Side-chain edits to a minibinder for a YdeI/OmpD-associated protein

This site mixes nonpolar side chains, exposed backbone and charges of both signs, so a binder must bury greasy surface without stranding polar groups. The target is a bacterial protein annotated as bacteriocin-protection, YdeI or OmpD-associated, possibly a single domain of it.

Target sequence: MAEPPSNSVHPRSRCEWRDWLESNHERAEGVWLITSKKATGEPRVEYDEAVEEALCFGWVDSKPAKLDERRSMLYFAPRKAKSGWSGPNKQRVERAIADGRMTPAGLAKVEAARADGSWEKLDGVEAMEVPGDLAEALARFPDAHRHFDAFPRSVRRGILEWIVQAKRPETRARRVEETARLASENRRANQWRP

Starting 90-residue minibinder: MTKREAALKLLDMQFSLFEERVTEAISTGELTPEVEKELSEQAKNISGNVQKFLANVGNMDGEYEFYDEDDPSDEDRWRRYNRRYYGKYR

All structures and changes in binding here are computed, not measured. Edits always name binder residues, and each mutant is made from and compared with the working design, the best so far.

1. R83L replaces a helix 3 arginine that rests on target W192. When it comes to this edit, predicted binding gets better. The pose shifts, L83 only grazes target G158 and N190, and binder Q14 reaches target I97. The benefit may come from repositioning more than from leucine's own contacts. R83L is kept.

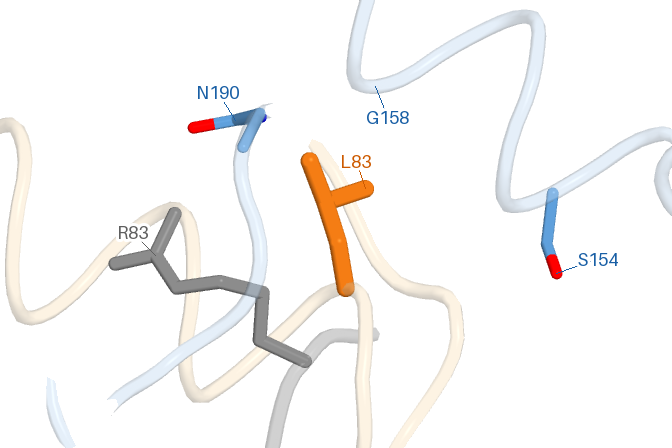
R83L near target G158 and N190, with the old binder overlaid on the new pose (old side chain gray, new orange, target blue). Dashes in these pictures mark polar contacts in a single prediction; the text counts only contacts that most of the models share.

2. Q42R and D68E change a helix 2 glutamine that hydrogen-bonds to the target's A98 backbone and touches D99, and a loop aspartate that brushes target K80. As a result, much predicted affinity is gained. R42 keeps those contacts and adds packing against A98, E68 remains peripheral, and a shift brings binder D71 against target K167. Arginine plausibly suits the acidic D99 neighbourhood, though neither edit is isolated. Both are kept.

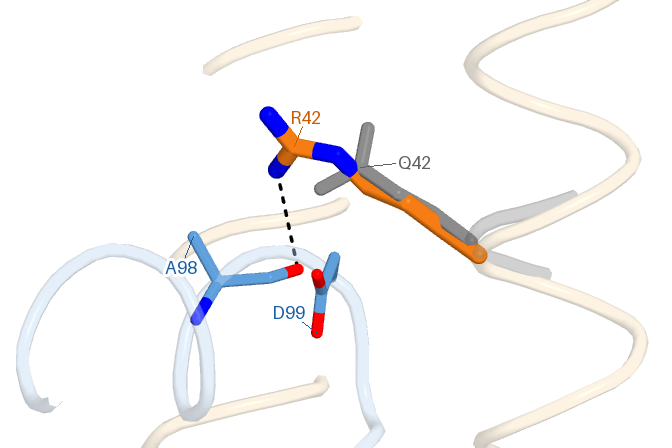
Q42R beside target A98 and D99.

3. R42E reverses the charge beside target A98 and D99, while F66W enlarges a loop ring lying on target A108, K109 and A112. The computed effect on binding is strongly negative. No reliable pose emerges. Repulsion from D99 and crowding by the indole are both possible causes.

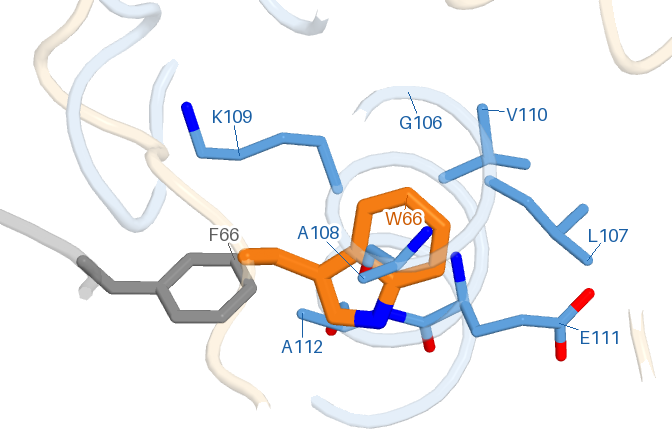
F66W laid onto the earlier pose, near target A108, K109 and A112.

4. Y64W alters a loop tyrosine covering target P104, A105 and A108, and W78T a helix 3 tryptophan touching target W192. With both applied, binding should persist about unchanged. In a shifted pose, W64 keeps the patch and hydrogen-bonds to target E26, T78 disengages, and binder R90 pairs with target E161. Gains and losses may cancel. Neither edit is kept.

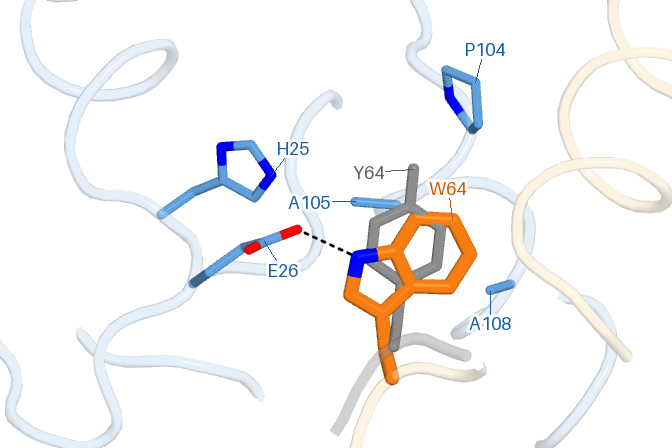
Y64W with target E26, P104, A105 and A108.

5. Y64R puts a flexible cation in place of the ring on target P104, A105 and A108. The substitution greatly reduces predicted affinity. R64 finds no lasting partner, the pose shifts, and binder E69 and D71 lose target K167. A broad aromatic face probably helps seat this loop.

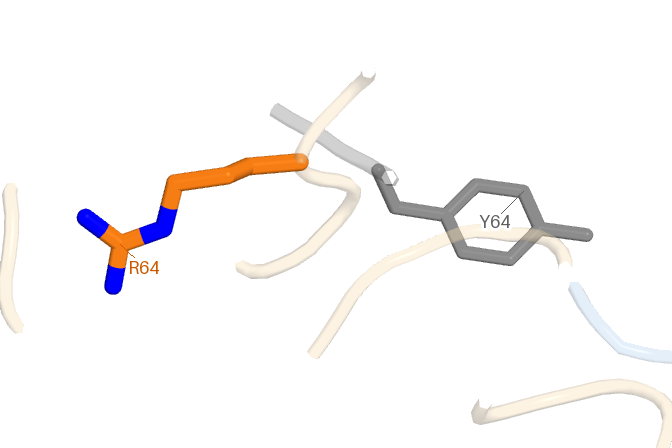
Y64R, with the old binder overlaid on the new pose.

6. Y64V, E69I and D71L replace that same tyrosine, a glutamate touching target K80 and making a backbone hydrogen bond to K167, and an aspartate against K167. Per the model, binding moves sharply downward. In the shifted pose, V64 retains only target A108, I69 makes glancing contacts, and L71 moves to K80. Losing the ring or the acids near these lysines could each matter.

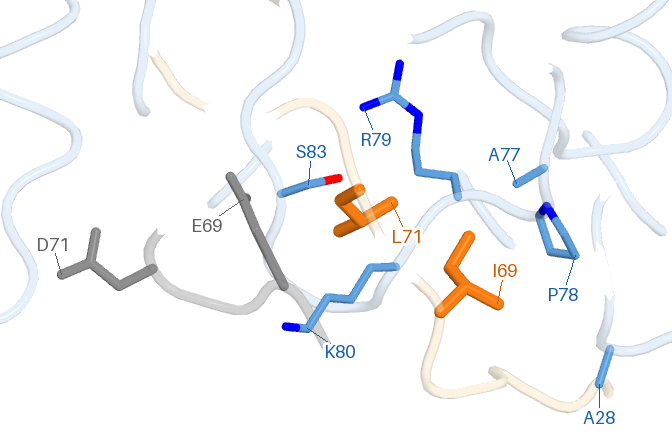
E69I and D71L near target A28 and K80, with the old binder overlaid.

7. N49S shortens a helix 2 residue hydrogen-bonded to the target's G100 backbone, and F66E replaces the ring on target A108, K109 and A112. For this pair, predicted binding gets much worse. Both new side chains merely skim the target, and binder R42 loses target A98 and D99. Serine is probably too short, and glutamate a poor substitute for nonpolar packing.

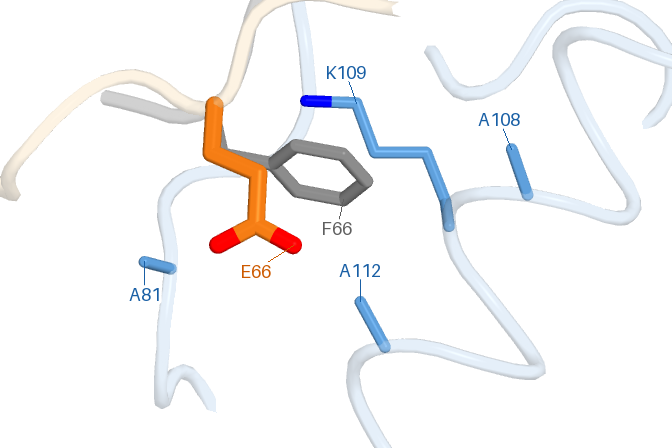
F66E with target A81, A108, K109 and A112.

8. N45R, Y67P and R77F come together. In helix 2, N45 hydrogen-bonds to the target's D99 backbone and touches G100. Loop residue Y67 touches target A28 and shares a backbone hydrogen bond with A81, while R77 in helix 3 meets target W162 and N190. With these edits, predicted affinity is gained. The pose shifts, R45 and P67 preserve those hydrogen bonds, and R45 also reaches target R101 despite their like charges. F77 lies against target E161, W162 and Q165, and binder F66 trades target A108 for R79, K80 and A81. Aromatic packing on W162 may help, but the credit cannot be divided. All three are kept.

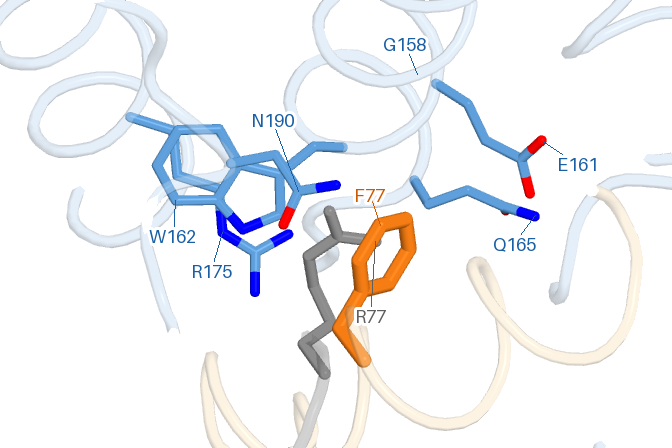
R77F among target E161, W162 and Q165.

9. A7K, D71L and R80G affect three regions. A7 in helix 1 touches target P104, and R80 in helix 3 touches target S62. D71 now nestles against target A166, hydrogen-bonding to T171 and the K167 and R168 backbone. The modelled effect on binding is strongly negative. The binder adopts a different pose with all three positions disengaged. Leucine's inability to make aspartate's hydrogen bonds is one likely contributor.

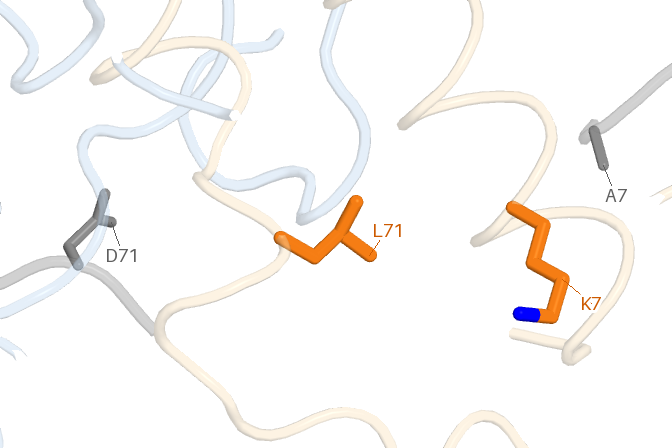
D71L and A7K, with the old binder overlaid on the new pose.

10. K9L replaces a helix 1 lysine that lies on target L107 and salt-bridges E111, and N82L a helix 3 residue without a steady partner. With both applied, binding should weaken greatly. The binder cannot be placed reliably. Loss of the salt bridge is a plausible but unisolated cause.

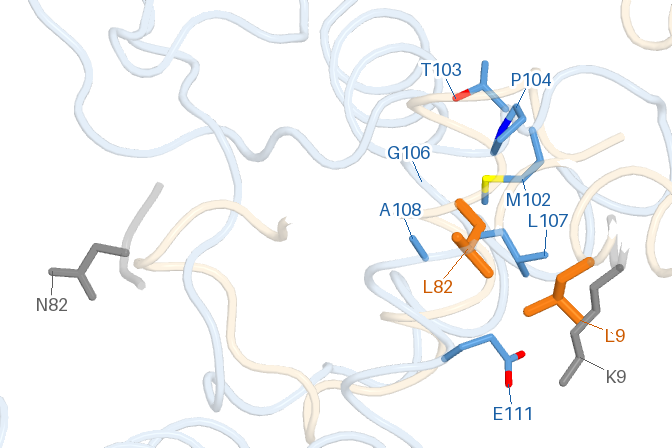
K9L and N82L laid onto the earlier pose, with target L107 and E111.

11. A7V, Q14Y and E75D change residues touching target P104, I97 and W192, respectively. These substitutions greatly reduce predicted affinity. The pose is uncertain, so crowding by the larger helix 1 side chains is only a guess.

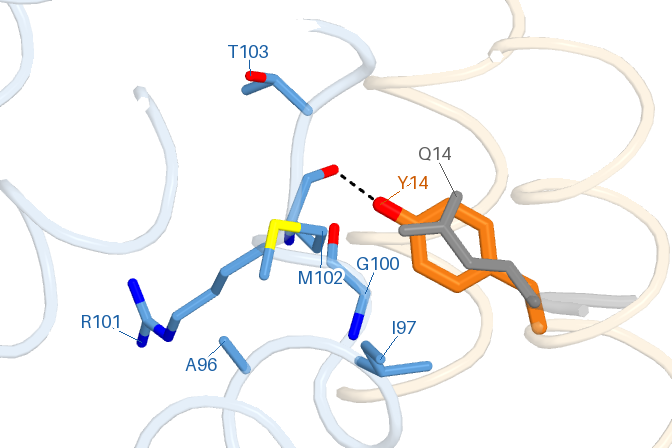
Q14Y near target I97 and M102.

12. D71W alone replaces the aspartate hydrogen-bonded to target K167, R168 and T171. Per the model, binding moves downward. W71 holds no stable contact, the pose shifts, and binder F66 loses target R79 and K80. The small carboxylate apparently anchors the loop in a way an indole cannot.

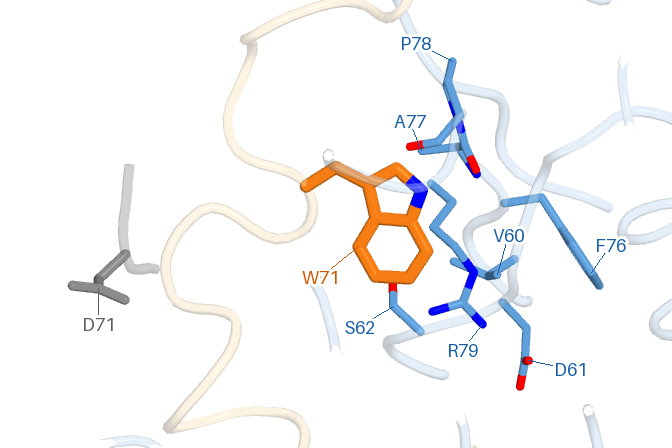
D71W near target V60, S62 and P78, with the old binder overlaid.

13. Q14I, R42D and R90I alter the contacts with target I97, with A98 and D99, and with Y47, respectively. Here, predicted binding gets much worse. No dependable pose is found. As with R42E, an acid beside target D99 may be unfavorable, though neither mutant tests that alone.

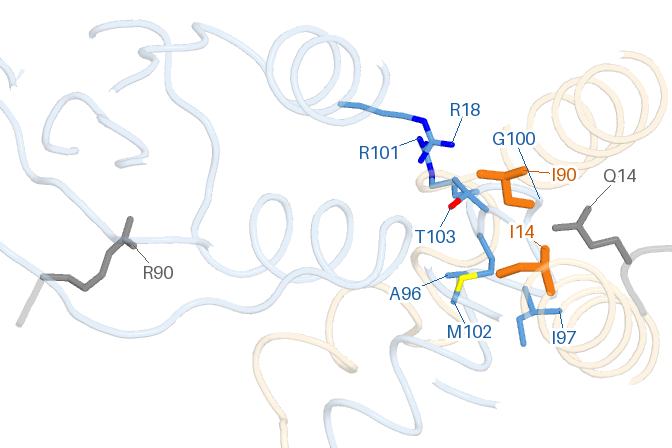
R90I and Q14I laid onto the earlier pose, with target R18, I97 and M102.

14. Y64I, D71S and Y81F edit the ring over target P104, the aspartate at target T171, and a helix 3 tyrosine hydrogen-bonded to target R157 and the G158 backbone. As a result, much predicted affinity is lost. The pose shifts, I64 keeps only target A108, S71 scarcely reaches target K167, and F81 disengages. Reduced packing and missing hydrogen-bonding groups probably add up.

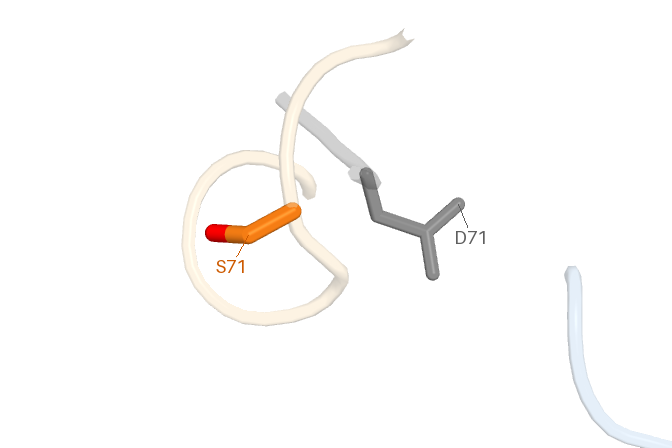
D71S, with the old binder overlaid on the new pose.

15. R42Y, D71Y and Y81D replace hydrogen-bond partners of target A98, T171 and R157, respectively. The predicted effect on binding is strongly negative. Y42 still touches A98 but without the hydrogen bond, Y71 only brushes target K167, and D81 moves to target W192. Binder L10, Q14 and L17 all leave target I97, suggesting that the shift also unseats helix 1.

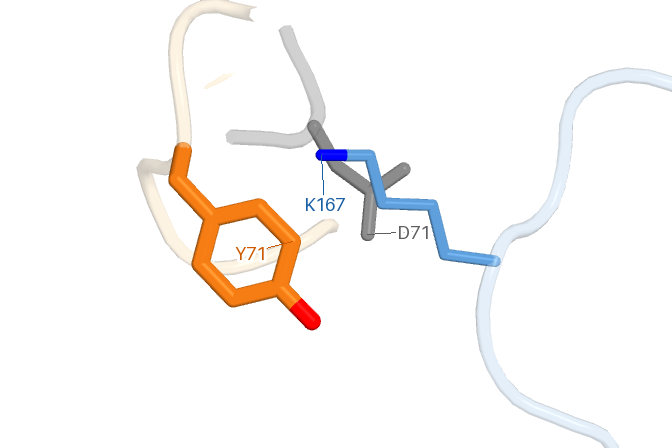
D71Y near target K167, with the old binder overlaid.

16. D74I, R84S and Y85F all fall in helix 3. D74 salt-bridges target R174 and R175, R84 lightly touches target Y47, V60 and D61, and Y85 hydrogen-bonds to target R157. With these applied, binding should weaken greatly. No trustworthy pose remains, perhaps because the carboxylate and hydroxyl are both gone.

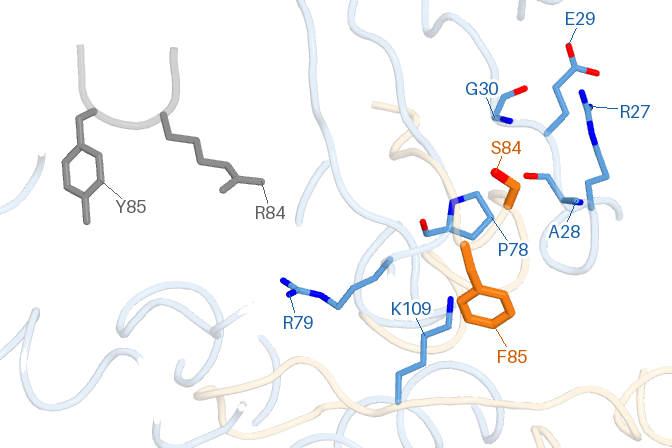
Y85F and R84S laid onto the earlier pose, with target A28, P78 and R79.

17. D71V puts a branched hydrocarbon where aspartate hydrogen-bonds to target K167, R168 and T171. The substitution greatly reduces predicted affinity. V71 disengages as the pose shifts, and binder Y64 and F66 lose some contacts. Since both small valine and bulky tryptophan fare worse, hydrogen bonding seems to matter more than size.

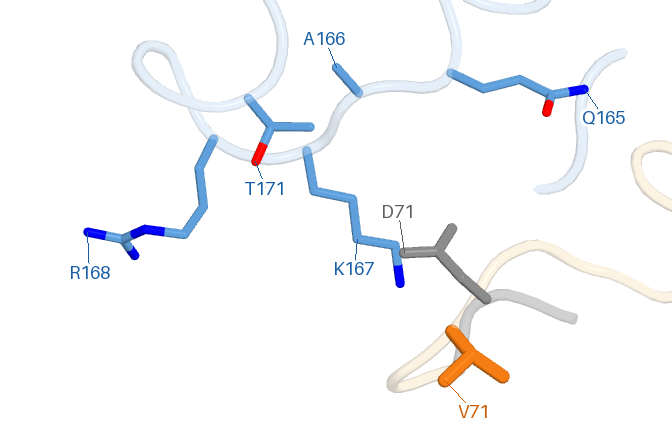
D71V with target K167, R168 and T171.

18. Y86Q replaces a helix 3 tyrosine that rests on and hydrogen-bonds to target S154. Per the model, binding moves neither appreciably up nor down. Q86 has no steady partner and binder R79 leaves target W192, so these contacts appear dispensable. The edit is not kept.

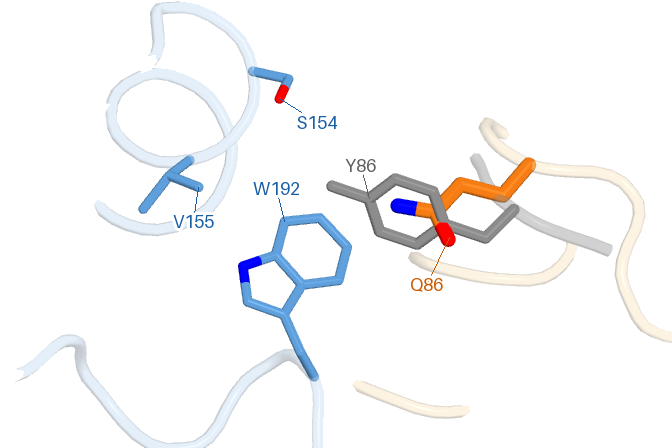
Y86Q near target S154, V155 and W192.

The best design overall is mutant 8, carrying Q42R, N45R, Y67P, D68E, R77F and R83L. It is predicted to bind far better than the start, with a confidently modelled interface.

Final sequence: MTKREAALKLLDMQFSLFEERVTEAISTGELTPEVEKELSERAKRISGNVQKFLANVGNMDGEYEFPEEDDPSDEDFWRRYNLRYYGKYR

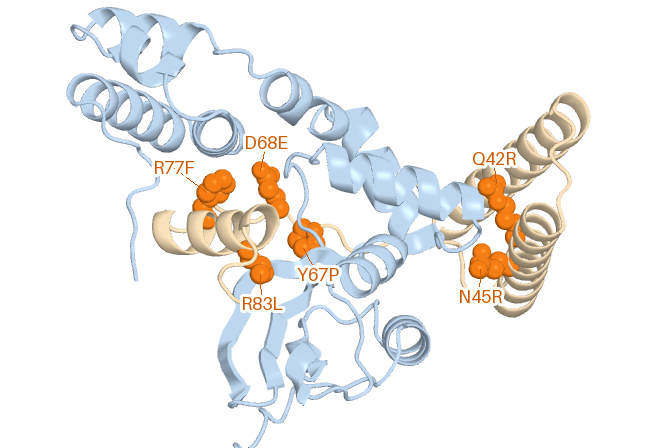
The final complex, with the target pale blue, the binder pale orange and side chains that differ from the start as orange spheres.

The predictions favor a binder that combines nonpolar packing with well-placed polar anchors. In helix 1, A6, A7, L10, M13 and L17 cover the target patch around I97, P104 and L107, while K9 pairs with target E111. In helix 2, R42, R45 and N49 donate hydrogen bonds to the target backbone from A98 to G100. Single edits give the firmest preferences: tyrosine over arginine at binder position 64, aspartate at 71, and leucine over arginine at 83.

Combined edits suggest, less firmly, that binder position 64 tolerates tryptophan, and that phenylalanine suits 66 and 77, an acid suits 74, and tyrosine suits 81 and 85. Position 86 accepts glutamine. The predictions argue against hydrophobic residues at 71, loss of the ring at 64 and, more tentatively, acids at 42 or 66 and added bulk at 7.